# Shaping a minibinder against Friend leukemia integration 1 transcription factor-like

A tyrosine near the end of the target's last helix marks one edge of this site, which runs past a histidine and a pair of tryptophans to a valine-bearing loop. The target is Friend leukemia integration 1 transcription factor-like, from Amniota, possibly a single domain of it, and the binder has 77 residues. All structures and binding outcomes here are computed, not measured.

Target sequence: MTYNSYMDEKNGPPPPNMTTNERRVIVPADPTLWTQEHVRQWLEWAIKEYGLMEIDTSFFQNMDGKELCKMNKDDFLRGTSLYNTEVLLSHLSYLRESK

Starting binder: MSEEERRRRIRRRLRRRARRVLRRIMEEEGIELEDEDVEEVIERAVPLLEFMRERIPNLSERIVRGAVRFPLRQVRR

In silico complex, binder last:
Amino acid sequence: MTYNSYMDEKNGPPPPNMTTNERRVIVPADPTLWTQEHVRQWLEWAIKEYGLMEIDTSFFQNMDGKELCKMNKDDFLRGTSLYNTEVLLSHLSYLRESK
Amino acid sequence: MSEEERRRRIRRRLRRRARRVLRRIMEEEGIELEDEDVEEVIERAVPLLEFMRERIPNLSERIVRGAVRFPLRQVRR
């Protein structure tokens, strides 16, 4: 999972001007195509960037994008709070509509 | 006023807020973007913020920053 498409070469050292240690999240534009690892990476990014508290990440652990996008609000509420659900669903809705 | 006019006004306000937040992020992190890339980030962030605003009564600064940072990492590629 440390490999990403940004790097010039998969075995080269990091570019010197990219030493910020910023974790990049690169996922397909269509969330229904996300692998389990894409879902995990996106969720971790969202938790950090939106400041989402008390999410049971194990609830989402084996879920790919197809399964994630089938979930309704009640399904999300089994793994997290109403506020977190609204944030996550809003982001997913945006991704599915904006292409 | 009509619902369409209300939505346009909200979108203009969200655009201004996204621009302010993006400039702050760029200053804090030492990021330089061409004007075209700045506008692209904002144009991608605004629809996300619109979806958020429809479901969340008040958008915190943290939400706005996340909504801006998501497209920002795509433009910085």
């Amino acid at each position: 999972m440390t490999y990403n498409s940004y790097m010039d070469e998969k075995n080269g050292p990091p570019p010197p001007n990219m030493t910020t240690n910023e974790r990049r999240v690169i996922v397909p534009a269509d969330p229904t195509l996300w692998t389990q690892e894409h879902v995990r990476q996106w969720l971790e990014w969202a938790i950090k960037e939106y400041g989402l508290m008390e999410i049971d990440t194990s609830f989402f652990q084996n879920m790919d994008g197809k399964e994630l996008c089938k979930m309704n609000k009640d399904d999300f509420l089994r793994g997290t709070s109403l506020y977190n659900t609204e944030v996550l669903l809003s982001h997913l809705s945006y991704l599915r509509e904006s292409k | 006023m009509s619902e369409e006019e209300r939505r346009r006004r909200i979108r203009r306000r969200l655009r201004r807020r996204a621009r302010r937040v993006l400039r702050r992020i760029m200053e804090e992190e030492g990021i330089e973007l061409e004007d075209e890339d700045v506008e692209e980030v904002i144009e991608r962030a605004v629809p996300l913020l619109e979806f958020m605003r429809e479901r969340i009564p008040n958008l915190s600064e943290r939400i706005v920053r996340g909504a801006v940072r998501f497209p920002l990492r795509q433009v910085r590629r």

The binder's second helix lays Pro47, Leu48, Phe51 and Met52 along the target's Val87 to Glu97 stretch, where that tyrosine, Tyr94, sits. Its third helix faces the target's Trp45, Glu49 and Tyr50 and reaches the loop around Val25. Mutations are always in the binder, and each variant is compared with the parent sequence, the best design so far.

## 1. Arg44Phe/Ala67Glu/Arg77Tyr

The bottom line on Arg44Phe/Ala67Glu/Arg77Tyr is much poorer predicted binding. In the parent, the Arg44 backbone hydrogen-bonds to target Tyr94, Ala67 grazes target Tyr50, and terminal Arg77 has no steady partner. The variant cannot be placed reliably, so no single mutation can be blamed.

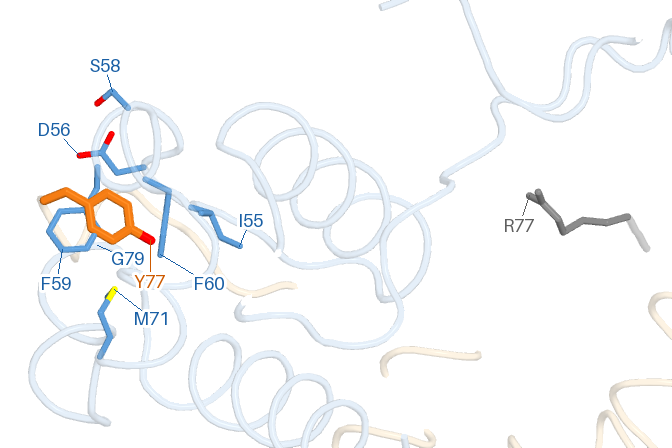
Arg77Tyr laid onto the parent's pose near target Phe59, Phe60 and Met71, with the old side chain gray, the new one orange and target residues blue. Only one of the repeated predictions is pictured each time, with dashes for its possible hydrogen bonds; some don't hold up in repeat predictions, and the text doesn't count them.

## 2. Pro71Leu

If Pro71Leu is introduced, binding is predicted to weaken. Pro71, in the third helix, makes no lasting target contact. Leucine only brushes target Tyr94, while binder Arg55 loses its packing against target Ser90. The proline may help shape the helix, though the contacts do not establish that.

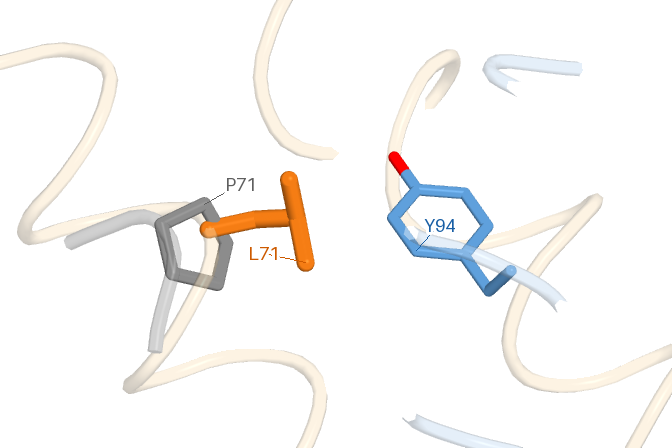
Pro71Leu beside target Tyr94.

## 3. Met52Tyr/Ser60Asp/Gly66Val

Met52Tyr/Ser60Asp/Gly66Val likely gives a far poorer binder, with no dependable modelled complex. Met52 normally nestles against target Tyr50, Val87 and Ser90. Ser60, in a loop, skims target Tyr83, and Gly66 skims target Trp45, Glu49 and Tyr50. Crowding at 52 or 66 is plausible but unproven.

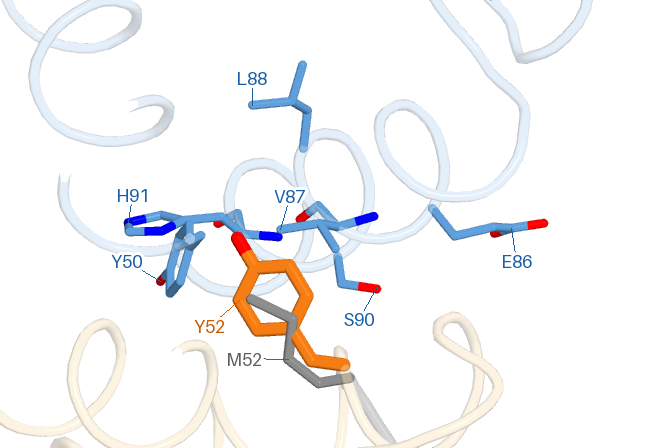
Met52Tyr laid onto the parent's pose among target Tyr50, Val87, Ser90 and His91.

## 4. Arg62Ile/Phe70Tyr/Arg73Lys

With Arg62Ile/Phe70Tyr/Arg73Lys included, the binder is expected to track the parent closely. Ile62 still rests against target Tyr50 but gives up the arginine's hydrogen bonds to the backbone of target Lys48 and Glu49. Tyr70 keeps the phenylalanine's contacts with target Trp45, His91 and Leu95 and adds Tyr94.

Lys73 loses the hydrogen bonds to target Arg24 and Val25, although binder Arg77 now bonds to Arg24 through its backbone. Gains and losses may cancel, and the parent stays.

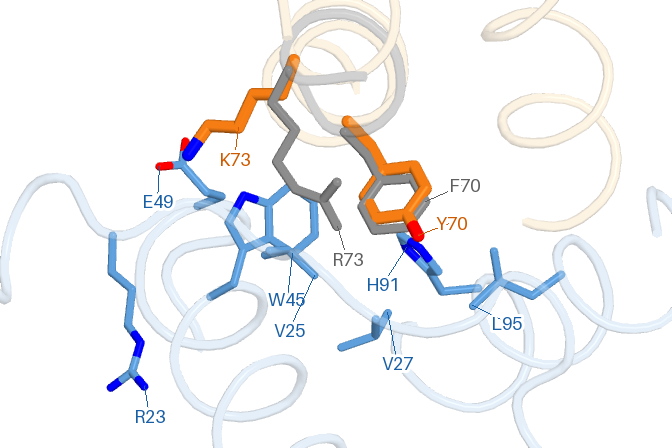
Phe70Tyr and Arg73Lys with target Arg23, Trp45, His91 and Leu95.

## 5. Arg62Leu/Phe70Lys/Arg76Glu

For Arg62Leu/Phe70Lys/Arg76Glu, the prediction is much poorer binding, and no convincing pose emerges. Leucine cannot make the side-chain hydrogen bonds of Arg62, lysine puts a charge where Phe70 meets target Trp45 and Leu95, and Glu76 reverses a charge that paired with target Glu22. Any of these could be costly.

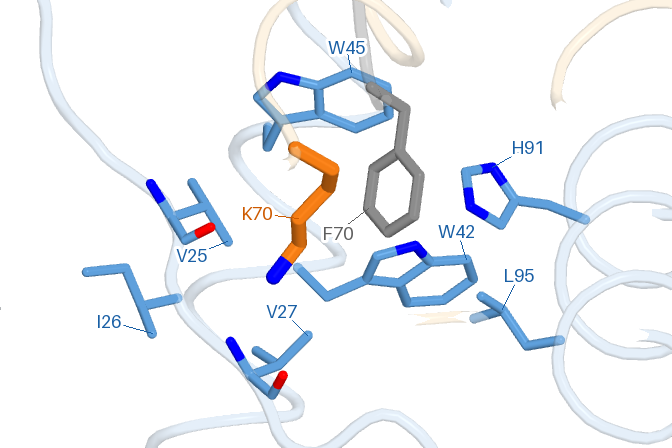
Phe70Lys laid onto the parent's pose among target Val25, Trp42, Trp45, His91 and Leu95.

## 6. Phe51Tyr/Arg62Lys/Gly66Arg

If Phe51Tyr/Arg62Lys/Gly66Arg goes in, modelled binding weakens sharply. Phe51 ordinarily lies across target Ser90, Ser93, Tyr94 and Glu97. The substitutions at 51 and 62 look conservative, whereas arginine at 66 adds considerable bulk close to target Tyr50. With the variant's placement uncertain, that remains only a suspicion.

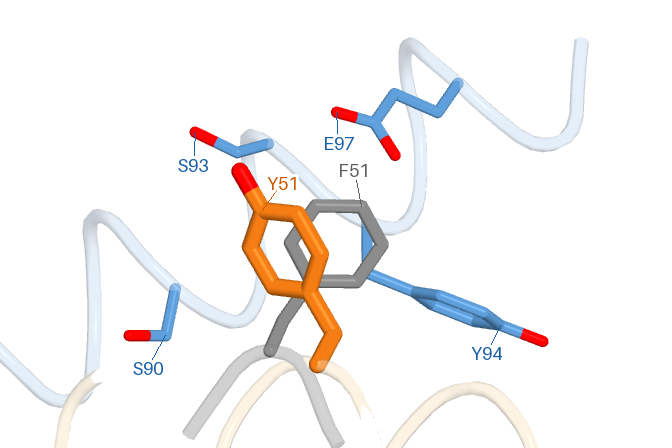
Phe51Tyr with target Ser90, Ser93, Tyr94 and Glu97.

## 7. Ala67Gln

Ala67Gln alone likely makes a far poorer binder, one that finds no trustworthy pose. Ala67 only just reaches target Tyr50, but a light contact need not mean spare room. I infer that this third-helix position suits a small residue, which would also fit the result of the variant carrying Ala67Glu.

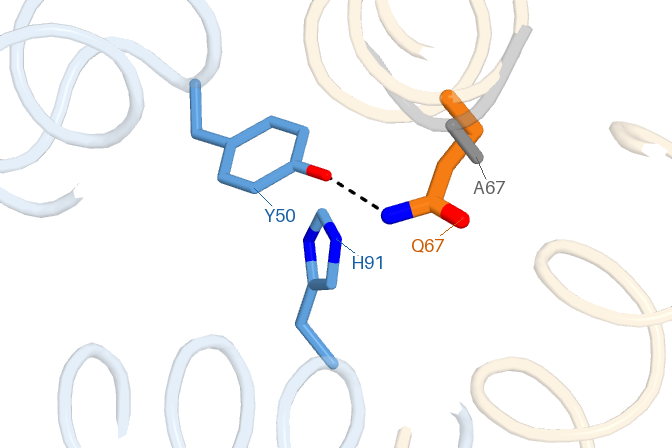
Ala67Gln near target Tyr50 and His91.

## 8. Leu48Ala/Phe51Ile/Ala67Leu

With Leu48Ala/Phe51Ile/Ala67Leu, the binder is expected to fall far short of the parent. Alanine trims the side chain lying against target His91 and Tyr94, isoleucine removes the ring beside Tyr94, and position 67 grows again. No reliable complex is available to separate lost packing from crowding.

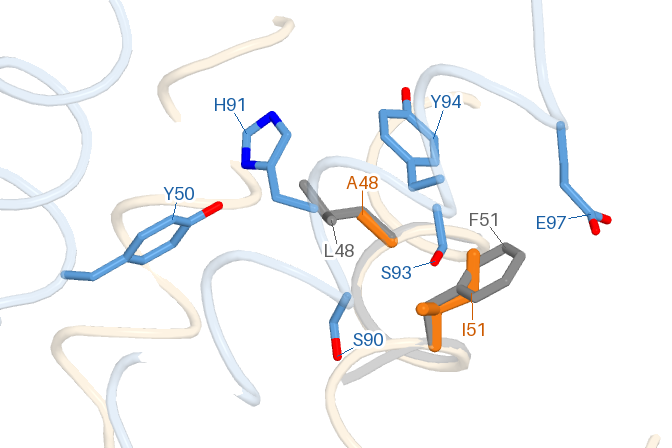
Phe51Ile and Leu48Ala laid onto the parent's pose with target Ser90, His91 and Tyr94.

## 9. Leu48Met

Leu48Met comes down to poorer predicted binding. Leucine contacts both His91 and Tyr94 of the target, and methionine keeps only Tyr94. The pose shifts, with binder Met52 picking up His91 and binder Arg55 no longer resting against target Glu86. Leucine's branched shape seems to seat the second helix better than a flexible chain does.

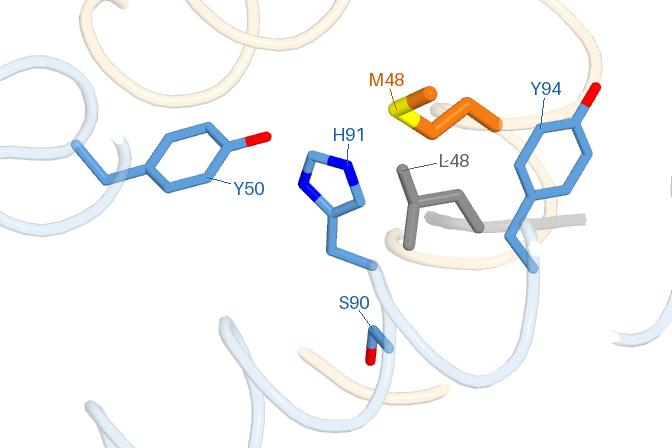
Leu48Met with target Tyr50, Ser90, His91 and Tyr94.

## 10. Arg44Leu/Ala67Gly/Arg69Lys

If Arg44Leu/Ala67Gly/Arg69Lys is introduced, predicted binding drops steeply and the pose becomes uncertain. Arg44 bonds to target Tyr94 through its backbone, which leucine also has, and lysine retains the charge that pairs Arg69 with target Glu49. Glycine, however, can loosen a helix. Position 67 may need alanine's helix preference as well as its small size, but this variant does not isolate it.

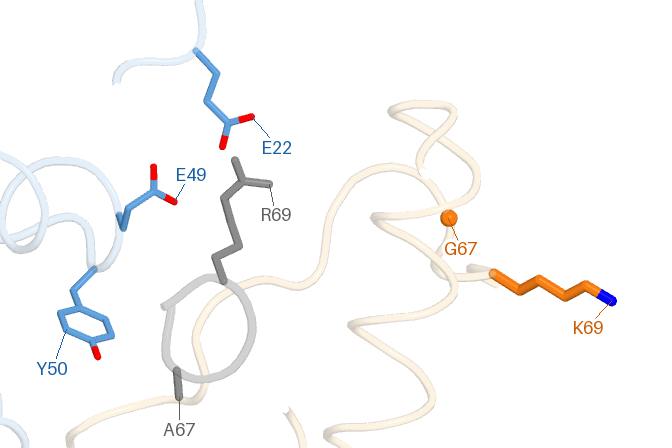
Arg69Lys and Ala67Gly laid onto the parent's pose near target Glu22, Glu49 and Tyr50.

## 11. Arg62Met/Phe70Leu/Arg73Lys

Arg62Met/Phe70Leu/Arg73Lys is likely a much poorer binder and yields no credible complex. Variant 4 also lost Arg62 and carried Lys73, yet held level with an aromatic residue at 70. That points toward the missing ring beside target Trp45 and His91, although the replacements at 62 differ too.

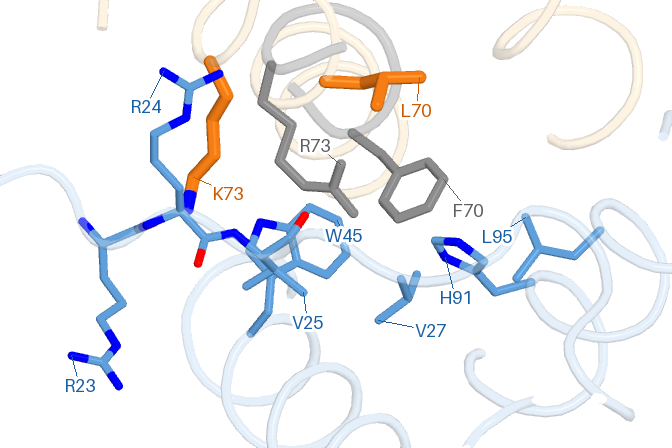
Phe70Leu and Arg73Lys laid onto the parent's pose with target Arg24, Val25, Trp45 and His91.

## 12. Arg69Lys/Arg73Glu

With Arg69Lys/Arg73Glu included, the binder is predicted to outbind the parent. Lys69 preserves the salt bridge to target Glu49 and now also lies against it. Glu73 keeps the hydrogen bonds with target Arg24 and Val25, packs alongside Arg24 and gains a hydrogen bond to target Trp45.

A carboxylate can accept a hydrogen bond from the indole NH, as arginine cannot, and that may outweigh having the like-charged Glu49 nearby. The credit belongs to the pair, and both enter the parent sequence.

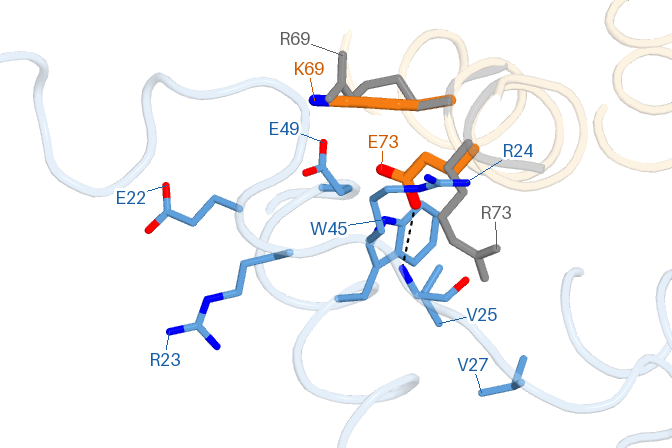
Arg73Glu and Arg69Lys with target Arg24, Val25, Trp45 and Glu49.

## 13. Met52Ser/Phe70Tyr/Gln74Glu

The verdict on Met52Ser/Phe70Tyr/Gln74Glu is much poorer predicted binding, without a settled pose. Serine removes most of the side chain resting against target Tyr50 and Ser90, and glutamate loses the amide NH2 with which Gln74 can bond to the target's Val25 backbone. Tyr70 was tolerated in variant 4, so I suspect the other two, though the background has changed.

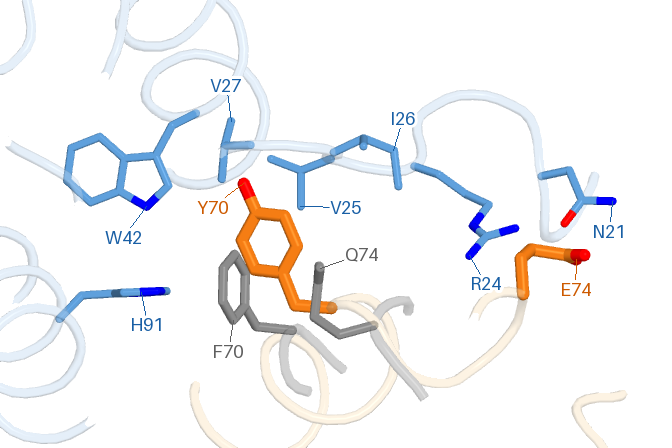
Phe70Tyr and Gln74Glu laid onto the parent's pose near target Arg24, Val25, Trp42 and His91.

## 14. Phe70Trp

If Phe70Trp is introduced, binding is predicted to improve. Tryptophan keeps the phenylalanine's contacts with target Val25, Trp45, His91 and Leu95 and extends to Val27 and Trp42. The larger ring apparently fills this mostly hydrophobic pocket more completely, enough to offset losing binder Gln74's hydrogen bond to Val25. Trp70 is carried forward.

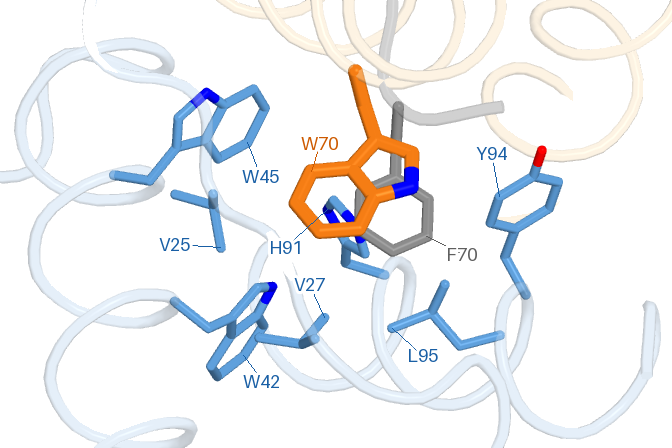
Phe70Trp among target Val25, Val27, Trp42, Trp45, His91 and Leu95.

## 15. Gly66Ala

Gly66Ala is likely on par with the parent. The new methyl turns glancing contacts with target Glu49 and Tyr50 into real packing, but binder Ile56 loses target Glu86 and binder Ile63 loses target Tyr83. There seems to be room for a methyl with no net benefit, so Gly66 stays.

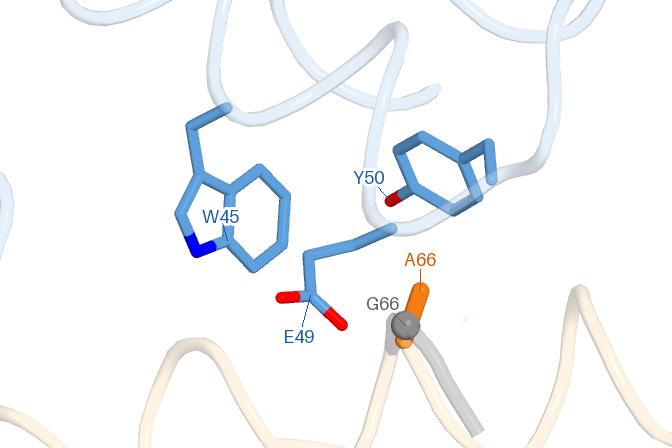
Gly66Ala beside target Trp45, Glu49 and Tyr50.

## 16. Met52Leu

With Met52Leu, predicted binding stays close to the parent's. Leucine holds target Val87 and Ser90 but lets go of Tyr50, while binder Arg55 gains a hydrogen bond to Ser90. Binder Arg77 also no longer sits close to the like-charged target Arg24. Either medium-sized hydrophobic residue appears to serve, and the parent is unchanged.

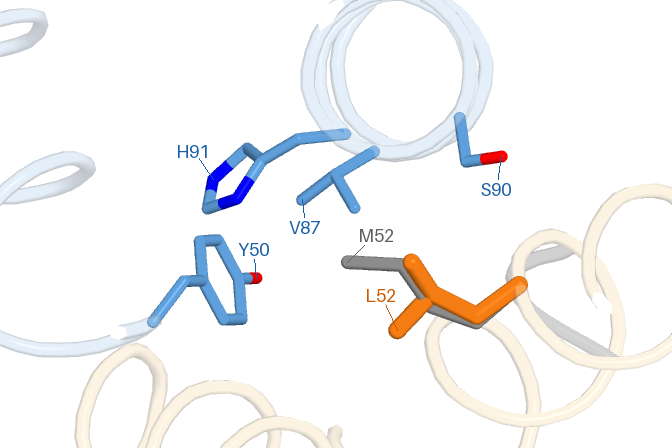
Met52Leu with target Tyr50, Val87, Ser90 and His91.

## 17. Pro47Asp/Met52Leu/Arg77Gln

The bottom line on Pro47Asp/Met52Leu/Arg77Gln is improved predicted binding. Asp47 leans against target Tyr94 as proline did, and Leu52 again contacts target Val87 and Ser90. Gln77 removes a positive charge beside target Arg24 and only brushes it and Ile26.

Since Met52Leu alone was neutral, the gain presumably involves 47 or 77. Relieved repulsion is tempting, but binder Arg76 now approaches Arg24 and binder Arg44 loses its hydrogen bond to Tyr94, so the contacts give no clean explanation. All three mutations are kept.

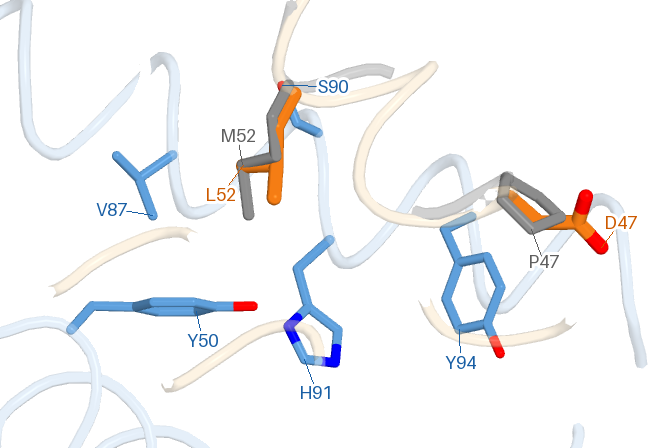
Met52Leu and Pro47Asp with target Val87, Ser90, His91 and Tyr94.

## 18. Asp47Val

If Asp47Val is introduced, predicted binding stays about the same. Valine also rests against target Tyr94, while binder Phe51 loses its packing with target Ser90. The negative charge at 47 therefore seems dispensable, but valine offers no advantage and Asp47 remains.

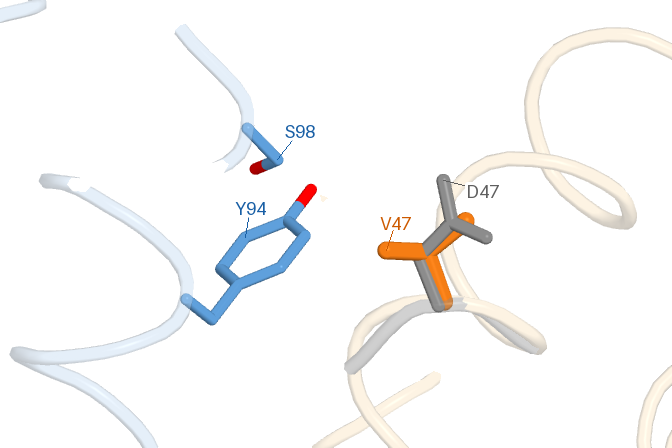
Asp47Val beside target Tyr94 and Ser98.

## What this target wants

The best design overall is variant 17, carrying Pro47Asp/Met52Leu/Arg69Lys/Phe70Trp/Arg73Glu/Arg77Gln. Its interface is modelled with confidence, and it is predicted to bind far better than the starting design.

Final binder: MSEEERRRRIRRRLRRRARRVLRRIMEEEGIELEDEDVEEVIERAVDLLEFLRERIPNLSERIVRGAVKWPLEQVRQ

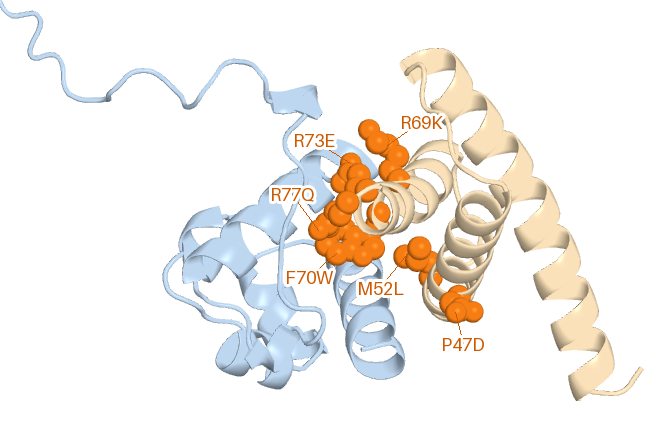
The whole final complex, with the target pale blue, the binder pale orange and side chains that differ from the start as orange spheres.

The predictions favor a large aromatic at binder position 70, with tryptophan the best tried, filling the pocket lined by target Val25, Val27, Trp42, Trp45, His91 and Leu95. Beside it they favor Lys69 and Glu73 together, pairing with target Glu49 and hydrogen-bonding to target Trp45, respectively.

Along the second helix, they favor Leu48 against target His91 and Tyr94, and leucine or methionine at 52 against target Val87 and Ser90. Binder Phe51, Arg55, Ile56, Arg62 and Ile63 complete that side of the interface, though none was tested alone. Position 47 accepts aspartate or valine, and neutral Gln77 may suit the neighborhood of target Arg24.

The models also favor keeping Ala67 and Pro71, with glycine or alanine at 66. The clearest things to avoid are glutamine at 67, methionine at 48 and leucine at 71. On the weaker evidence of combined mutations, the predictions also argue against other replacements at 67, bulk at 66, a tiny or aromatic residue at 52, and losing the ring at 70.